The binder covers a largely hydrophobic surface on a peptidase C39-like domain-containing protein from Sebaldella, where loops bearing aromatic and leucine side chains lie beside charged helices. The structures and every effect on binding described here are a prediction model's presumably reasonable guesses, not measurements.

Target sequence: MLKIFRNADISKRYTEISLKGNEKYGDIIKLEGFENIVSDGYYGGAQEWYRQNREARAWDEKRAEKASDSGCGFVSVANCFAYYIYKNNKEAFSNSKEDFLRLMTDIYDFKGRIFLKFGLFESGLRKAARNFSKHTGYSVKFQKALFFENKAEFLKESLRNKRPAVLLFGWGKGLPFTEHWVTVTEITEIKDIENNRISDHIISVSSWGKKYYFRLSETEKWLLNTPVSLIFQKNSK

Starting minibinder, 69 residues: DKVYTLEEIKEFFKKYPEMKEKFLKAYKETDNPEVLVMAFLFNYLQMEETPESFKVYEKLYEYIKKEAQ

Co-folded model of the target and the binder:
């Protein structure tokens, strides 16, 4: 039961929240307005949009296909930056799909030299975010949940501060770590009905321009599922 | 940014033995042990991807292979 068999179409499986009979909702912490960073009902960007650069930017087929196939990390950076601009510089903000694709493309083009043979590692994601930020008059810092830290409390703190987090999405044994980057936008407490204690969390993520839901406890099957917050700042002058 | 040495990584595992245990379990269970060890270096530890860091990967892979037996 390998990744492909269990997750043959992840985009169709995780569109709803299901509670167990002994569970109830607790508090929810979310990025207010994240649904507004791209028009036309999208929930963040979609990596397949890179293929439109064949027409829009005369990209050759190989470049468009590679960006589309390997681009989930760059889209996650784009989501974080677009949300930062949405919250901090609305006058400069555009939610058009065309402008979002331009942002995705700039991140891809300004990434510098990144080893992509096995997909995008976090080191490459950070490098792309730094290079893009420097090129566009911003800086970026990173906060990462350590292995032994409470990931739910890390995410709650990040989202309270209007900071989306990125997470390399993976599932249990047999899953390669280069699977898929997502943007975490919400966290919901799940409580045990009888003792009112938190028993789990559901995270909401942006992936492929759509919203998906995962239990945080299920994302912990691999030690490498530690979220990273991107903290942008506009450079003075 | 930093390229850690194998000895620094061993010291990290001594400091956090429960993480070492989880990593060894994942190593034994994965179909892709090479990618798992690379992801530990380049995803979790965020090491810069250089010829030097890939030499550390080779040493770490051999160390983990022995530790998992």
């Amino acid at each position: 039961m390998l990744k492909i068999f269990r997750n043959a179409d992840i985009s169709k499986r995780y569109t709803e929240i299901s509670l167990k009979g002994n569970e109830k909702y607790g508090d929810i912490i979310k990025l207010e307005g994240f649904e507004n960073i791209v028009s036309d009902g999208y929930y963040g960007g979609a990596q397949e949009w890179y293929r439109q650069n064949r027409e829009a930017r005369a990209w050759d087929e190989k470049r468009a296909e590679k960006a589309s196939d390997s681009g989930c990390g760059f889209v996650s950076v784009a989501n974080c930056f677009a949300y930062y601009i949405y919250k901090n510089n609305k006058e400069a903000f555009s939610n058009s799909k065309e402008d979002f694709l331009r942002l995705m493309t700039d991140i891809y083009d300004f990434k510098g030299r990144i080893f992509l043979k096995f997909g995008l590692f976090e080191s490459g994601l950070r490098k792309a975010a730094r290079n893009f930020s420097k090129h566009t008059g911003y800086s970026v810092k990173f906060q990462k949940a350590l292995f032994f830290e409470n990931k739910a409390e890390f995410l709650k703190e990040s989202l309270r501060n209007k900071r989306p987090a990125v997470l390399l999405f993976g599932w249990g044994k047999g899953l390669p770590f280069t699977e898929h980057w997502v943007t975490v936008t919400e966290i919901t407490e799940i409580k045990d009905i009888e003792n009112n204690r938190i028993s789990d969390h559901i995270i909401s993520v942006s992936s492929w321009g759509k919203k998906y839901y995962f239990r945080l406890s299920e994302t912990e099957k691999w030690l490498l599922n530690t979220p990273v917050s991107l903290i942008f700042q506009k450079n003075s002058k | 940014d930093k390229v850690y040495t194998l000895e620094e990584i061993k010291e990290f595992f001594k400091k956090y033995p429960e993480m070492k245990e989880k990593f060894l379990k994942a190593y034994k269970e994965t179909d892709n042990p090479e990618v798992l060890v690379m992801a530990f270096l380049f995803n979790y530890l965020q090491m810069e991807e250089t010829p030097e860091s890939f030499k550390v990967y080779e040493k770490l892979y051999e160390y983990i292979k022995k530790e998992a037996q």

The binder starts with helix 3 across the site. Its Met38, Ala39, Phe42 and Asn43 gather around the target's Phe121, and its Tyr44 lies against the target's Phe147 and Leu224. Each step is compared with the current lead, initially this design. All swaps are in the binder.

Step 1 swaps glutamine 46 to glycine, and predicted affinity increases greatly. In the loop after helix 3, Gln46 rests against the target's Glu122 and Arg126 and hydrogen bonds to the arginine. Gly46 bonds to Arg126 through its backbone instead. Elsewhere, the binder's Phe12, Val35 and Leu36 gain contact with the target's Phe147, Phe118 and Leu224, respectively, while its Phe42 loses one bond to the target's Ser123. Glycine's small size and backbone freedom may let the helix settle more snugly. This design becomes the current lead.

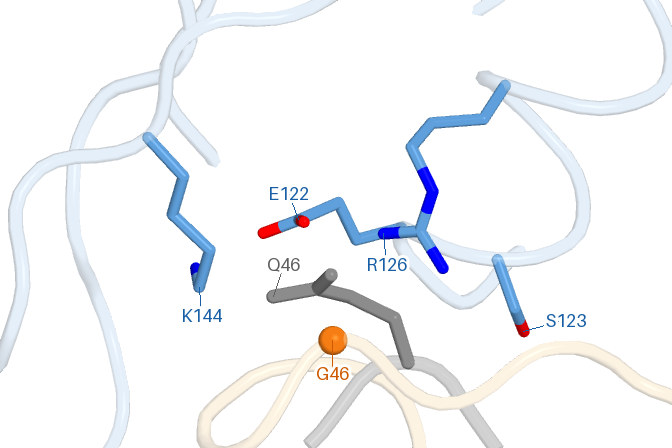
Glutamine 46 to glycine near the target's Glu122, Ser123 and Arg126, with the old side chain gray, the new one orange and target residues blue. These views use one predicted model apiece and draw its polar contacts as dashes; some don't hold up in repeat predictions, and the text doesn't count them.

Step 2 combines glutamate 34 to glutamine with phenylalanine 54 to aspartate. The result is far inferior by the score. In the current lead, Glu34 on helix 3 grazes the target's Phe118, and Phe54 on helix 4 lies against the target's Phe115. The variant has no reliable docked arrangement, so its contacts cannot be read. Trading an aromatic partner for a short acid is a plausible cause, but the two swaps are not separated.

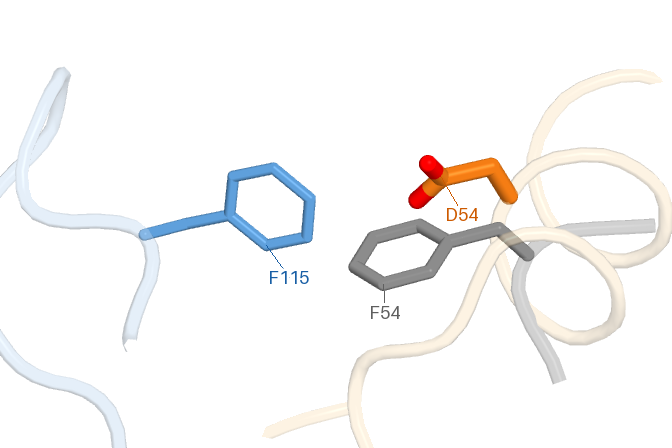
Phenylalanine 54 to aspartate beside the target's Phe115.

Step 3 changes methionine 19 to lysine, and predicted binding is reduced. Met19, on helix 2, only brushes the target's Leu224. The lysine leans on the target's Phe147, and the binder's Asn43 gains a hydrogen bond to the Leu224 backbone. These gains do not explain the decline; placing a charge among hydrophobic side chains may cost more than they return.

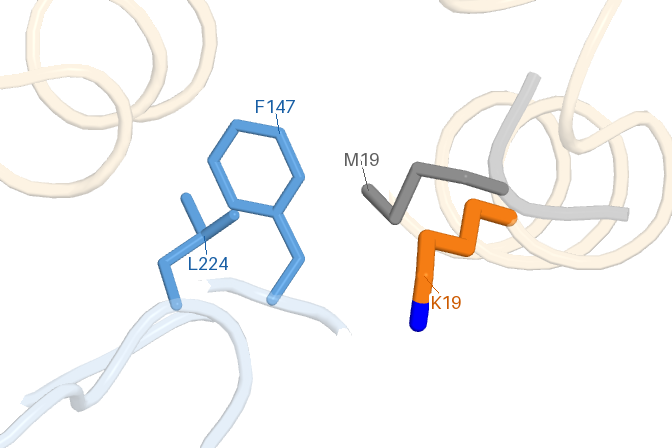
Methionine 19 to lysine near the target's Phe147 and Leu224.

In step 4, phenylalanine 54 to glutamate proves inferior by the score. The glutamate still touches the target's Phe115, but presumably offers the ring a poorer partner. Helix 3 also rearranges its contacts: Asn43 gains the target's Leu224 and Asn225, while Leu36 and Phe40 leave Leu224 and Phe42 loses its backbone bond with the target's Ser123.

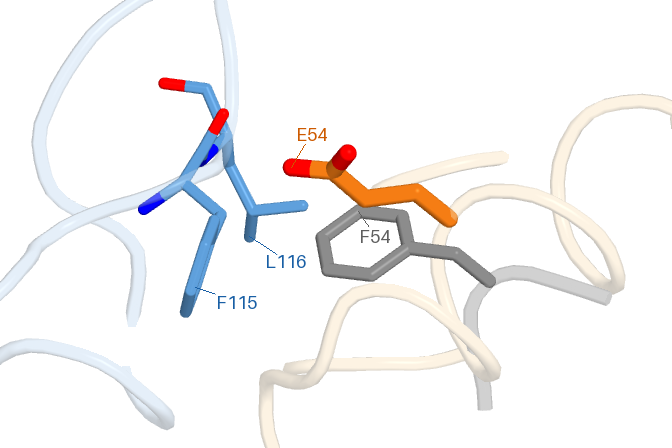
Phenylalanine 54 to glutamate beside the target's Phe115 and Leu116.

Step 5 swaps asparagine 43 to glutamate. Predicted affinity decreases sharply. Asn43 sits against the target's Phe121 and Glu122, hydrogen bonding to the Glu122 backbone and, through its own backbone, to the target's Lys144. With glutamate, the model cannot place the binder with confidence. A longer, negative side chain that cannot donate a hydrogen bond probably fits badly beside an aromatic ring and another acid.

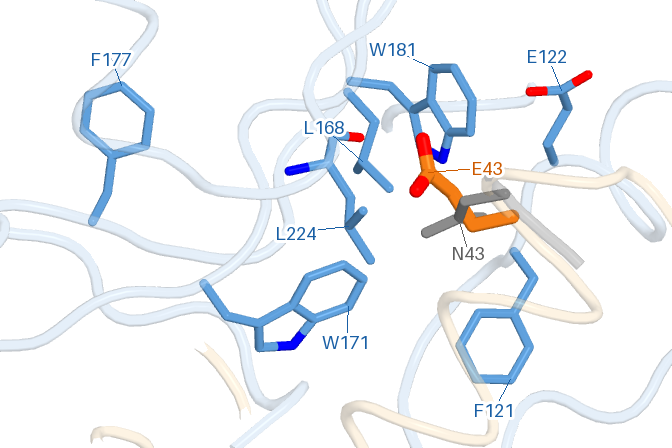
Asparagine 43 to glutamate among the target's Phe121, Glu122, Leu168 and Trp171.

With glutamate 34 to methionine in step 6, predicted binding is reduced. Glu34 has only a marginal contact with the target's Phe118, and methionine finds no consistent partner at all. The binder's Met19 and Phe23 pick up the target's Leu223, while the backbone of its Met47 loses a bond to the target's Arg126. A hydrophobic side chain seems to gain nothing from merely being near an aromatic one.

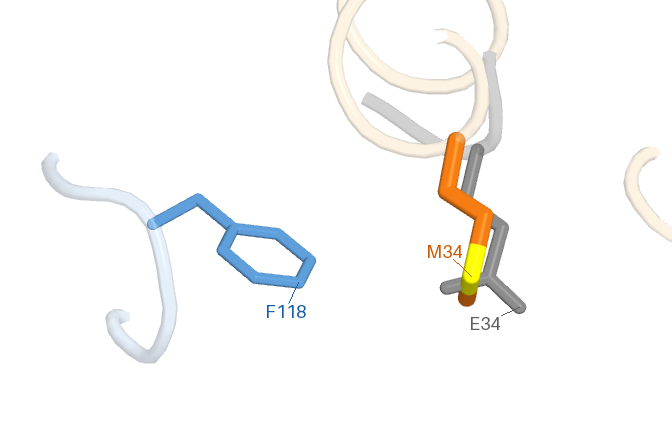
Glutamate 34 to methionine near the target's Phe118.

Step 7 takes lysine 22 to arginine, and the design is superior by the score. Lys22, on helix 2, rests on the target's Leu223. Arginine keeps that contact and adds a hydrogen bond to the backbone of the target's Glu220. Its longer reach and extra donors likely account for the gain. Arg22 joins Gly46 in the current lead.

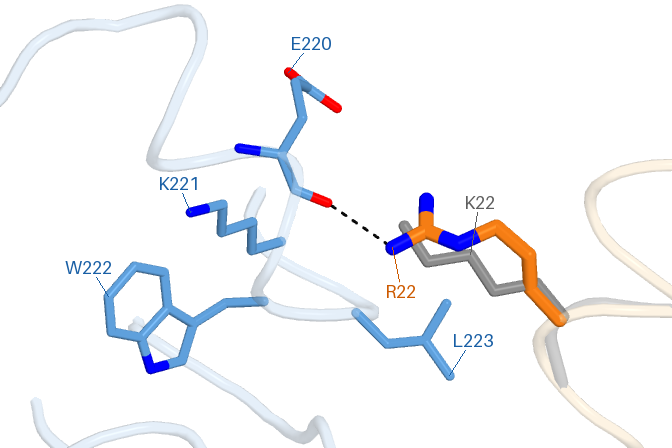
Lysine 22 to arginine near the target's Glu220 and Leu223, with the old binder laid onto the new pose.

Step 8 pairs alanine 26 to methionine with valine 35 to tyrosine, and predicted affinity decreases. Ala26, on helix 2, skims the target's Leu223, whereas methionine lies against both Trp222 and Leu223. Val35, on helix 3, meets the target's Phe118 and Trp171, and tyrosine adds Phe121, Gly170, Glu179 and Trp222. Yet the binder's Ala39 leaves Trp171, Phe42 stops resting on the target's Ser123, and Gly46 loses its bond to Arg126. The extra bulk may prop the binder away from its closer fit, though neither swap can be singled out.

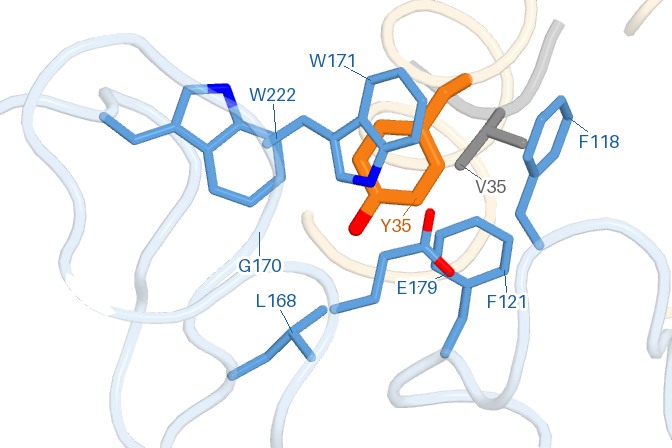
Valine 35 to tyrosine among the target's Phe118, Phe121, Trp171 and Trp222.

Step 9 makes the swaps phenylalanine 23 to leucine and alanine 26 to methionine. This pair is inferior by the score. Both original helix 2 residues lightly touch the target's Leu223. Afterwards, Leu23 has no lasting contact and Met26 turns to the target's Trp222. The binder also loses Phe42's packing on the target's Ser123 and Met47's backbone bond to Arg126. Met26 is shared with step 8, which makes it suspect, but it is never tested alone.

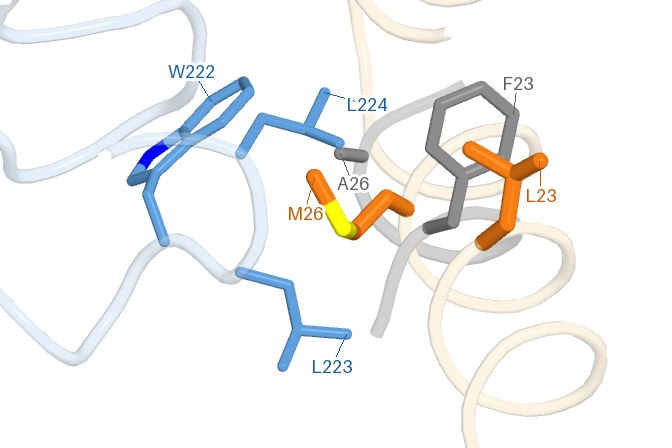
Alanine 26 to methionine and phenylalanine 23 to leucine near the target's Trp222, Leu223 and Leu224.

For step 10, the swap is glutamate 48 to lysine, and predicted binding is reduced. From the loop after helix 3, Glu48 forms salt bridges with the target's Arg126 and Arg130. Lysine holds on to neither, and the binder's Gly46 and Met47 lose their backbone bonds to Arg126 too. Charge repulsion probably loosens the loop, and new contacts with the target's Leu223 and Leu224 do not make up for it.

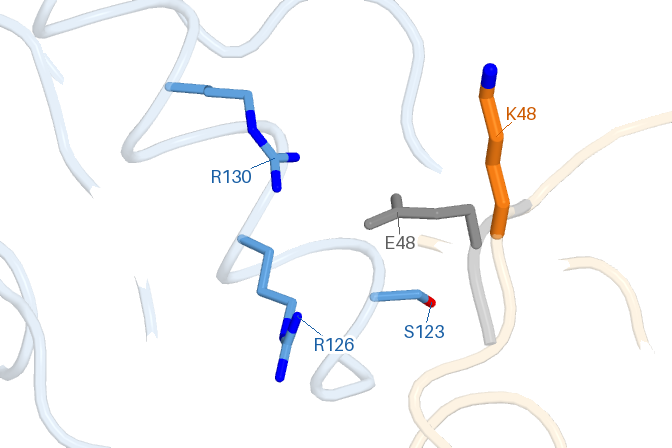
Glutamate 48 to lysine facing the target's Ser123, Arg126 and Arg130.

Step 11 brings asparagine 32 to lysine together with asparagine 43 to serine. Predicted affinity increases. Asn32, in the loop before helix 3, has no regular target partner, and lysine only grazes the target's Met1. Ser43 gives up asparagine's packing on the target's Phe121, Glu122 and Leu168, but keeps both hydrogen bonds, to the Glu122 backbone and to Lys144. The binder's Tyr44 adds a backbone bond to Lys144, while Ala39 leaves the target's Trp171. A smaller donor may let the helix end sit closer, although the credit cannot be divided between the swaps. Both enter the current lead.

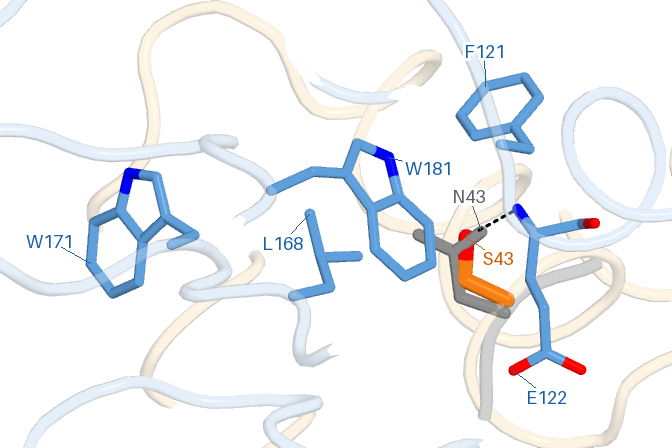
Asparagine 43 to serine among the target's Phe121, Glu122 and Leu168.

In step 12, glutamate 34 to aspartate and glutamate 48 to glutamine together reduce predicted binding. Glu34 now lies against the target's Phe118, a contact the shorter aspartate loses. Neutral Gln48 gives up both salt bridges and just brushes the target's Ser123 and Arg130. The binder's Asp1 gains a bridge to Arg126, but its Gly46 and Glu49 each lose a hydrogen bond. This fits a need for negative charge at position 48, without isolating it.

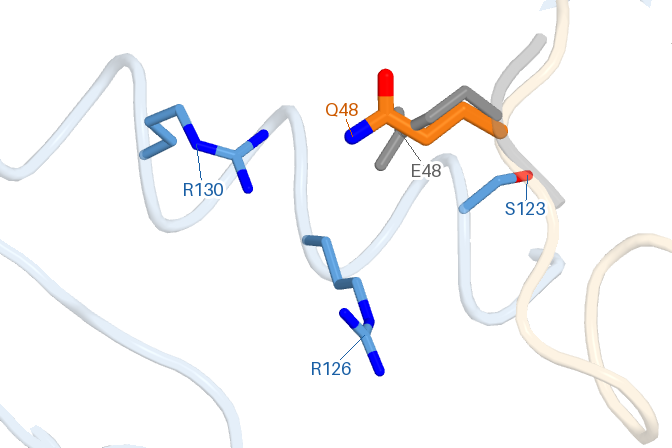
Glutamate 48 to glutamine near the target's Ser123, Arg126 and Arg130.

Step 13 applies methionine 19 to lysine to the current lead, and predicted affinity decreases. Here Met19 rests on the target's Phe147, which lysine scarcely reaches. The binder's Glu34, Phe42 and Glu49 also lose contacts with the target's Phe118, Ser123 and Phe115, respectively. Together with step 3, this suggests that position 19 suits an uncharged, hydrophobic side chain whether or not lysine can touch the ring.

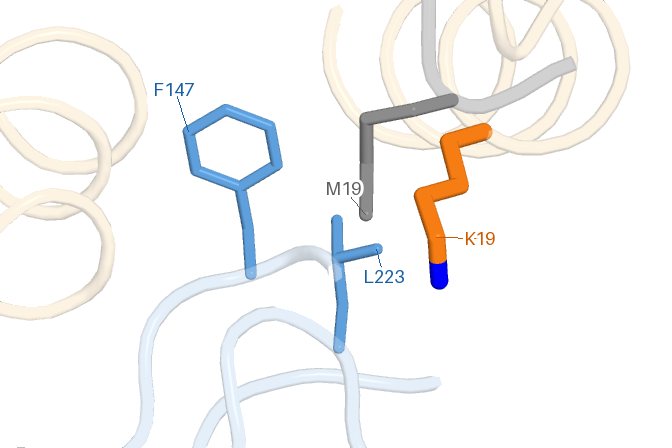
Methionine 19 to lysine near the target's Phe147 and Leu223.

Step 14 joins glutamate 34 to lysine with glutamate 49 to leucine, and predicted binding is greatly reduced. Lys34 loses the target's Phe118. The loop residue Glu49 hydrogen bonds to the target's Ser123 and to the backbone of Phe115; the leucine side chain can do neither and simply leans on Phe115. The binder's Met38 and Phe54 both lose that ring, so leucine may be displacing useful partners as well as removing a polar anchor.

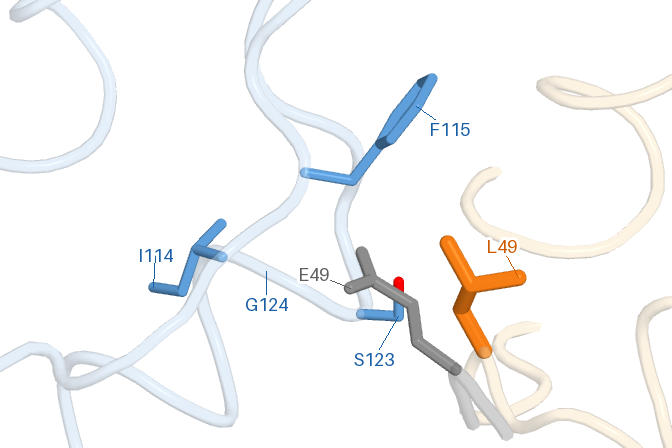
Glutamate 49 to leucine near the target's Ile114, Phe115 and Ser123.

Step 15 combines arginine 22 to glutamine with glutamate 49 to leucine. By the score, it is far inferior. Gln22 retains neither the bond to the target's Glu220 nor the contact with Leu223. Leu49 again trades two hydrogen bonds for contact with the target's Phe115, and the binder's Glu48 loses its bridge to Arg126. Two large declines sharing Leu49 point toward that swap, though each includes another potentially costly change.

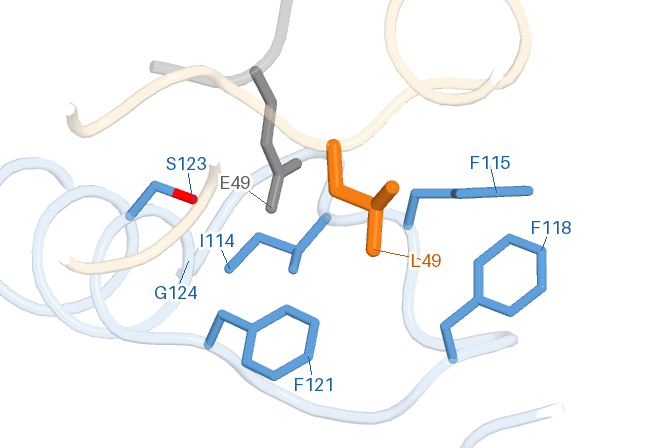
Glutamate 49 to leucine among the target's Phe115, Phe118, Phe121 and Ser123.

Step 16 changes threonine 30 to alanine and leucine 36 to phenylalanine, and predicted affinity decreases. Thr30, in the loop after helix 2, both touches and hydrogen bonds to the target's Trp171; alanine does neither. On helix 3, Phe36 keeps leucine's contact with Trp171 and adds the target's Leu223 and Leu224. Either the lost bond outweighs the added packing or the larger ring fits poorly.

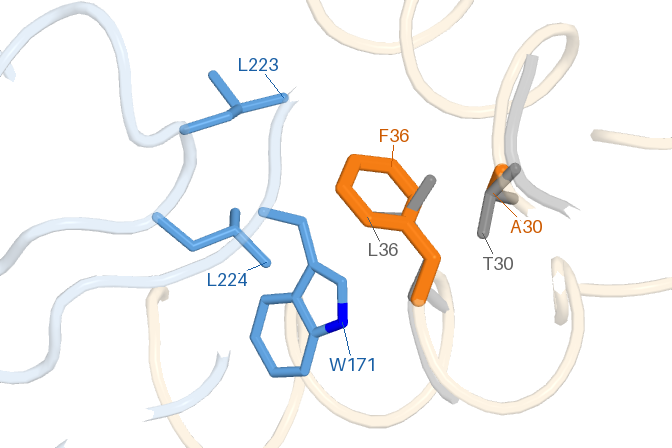
Leucine 36 to phenylalanine and threonine 30 to alanine near the target's Trp171, Leu223 and Leu224.

The best design overall comes from step 11 and carries Arg22, Lys32, Ser43 and Gly46. It is far superior to the start by the score, and its interface is predicted with confidence.

Final sequence: DKVYTLEEIKEFFKKYPEMKERFLKAYKETDKPEVLVMAFLFSYLGMEETPESFKVYEKLYEYIKKEAQ

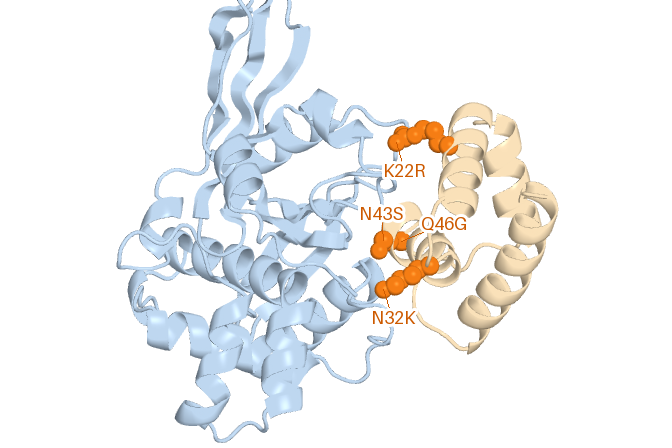
The whole final complex, with the target pale blue, the binder pale orange and side chains that differ from the start as orange spheres.

The predictions favor a binder that covers this target's aromatic residues with closely fitting hydrophobic side chains. The binder's Val35, Met38, Ala39, Phe42 and Phe54 cover the target's Phe115, Phe118 and Phe121. Its Phe12, Tyr16, Met19 and Tyr44 surround the target's Phe147, while Leu36 meets Trp171 and Phe40 meets Leu224. Of these, the single swaps at 19 and 54 most directly support keeping charge out.

Around that core, the model favors a small, neutral hydrogen bond donor at binder position 43 and glycine at 46. It also prefers an acid at 48 for the target's Arg126 and Arg130, and arginine at 22 for the Glu220 backbone. Paired swaps give less direct support to Glu49 and Thr30 as polar anchors, and no replacement tried for Glu34 yields a better design. The changes to avoid are an acid at 43 or 54, lysine at 19 or 48, and probably leucine at 49. Added bulk at 26, 35 or 36 also deserves caution, since those variants touch more target residues yet have lower predicted affinity.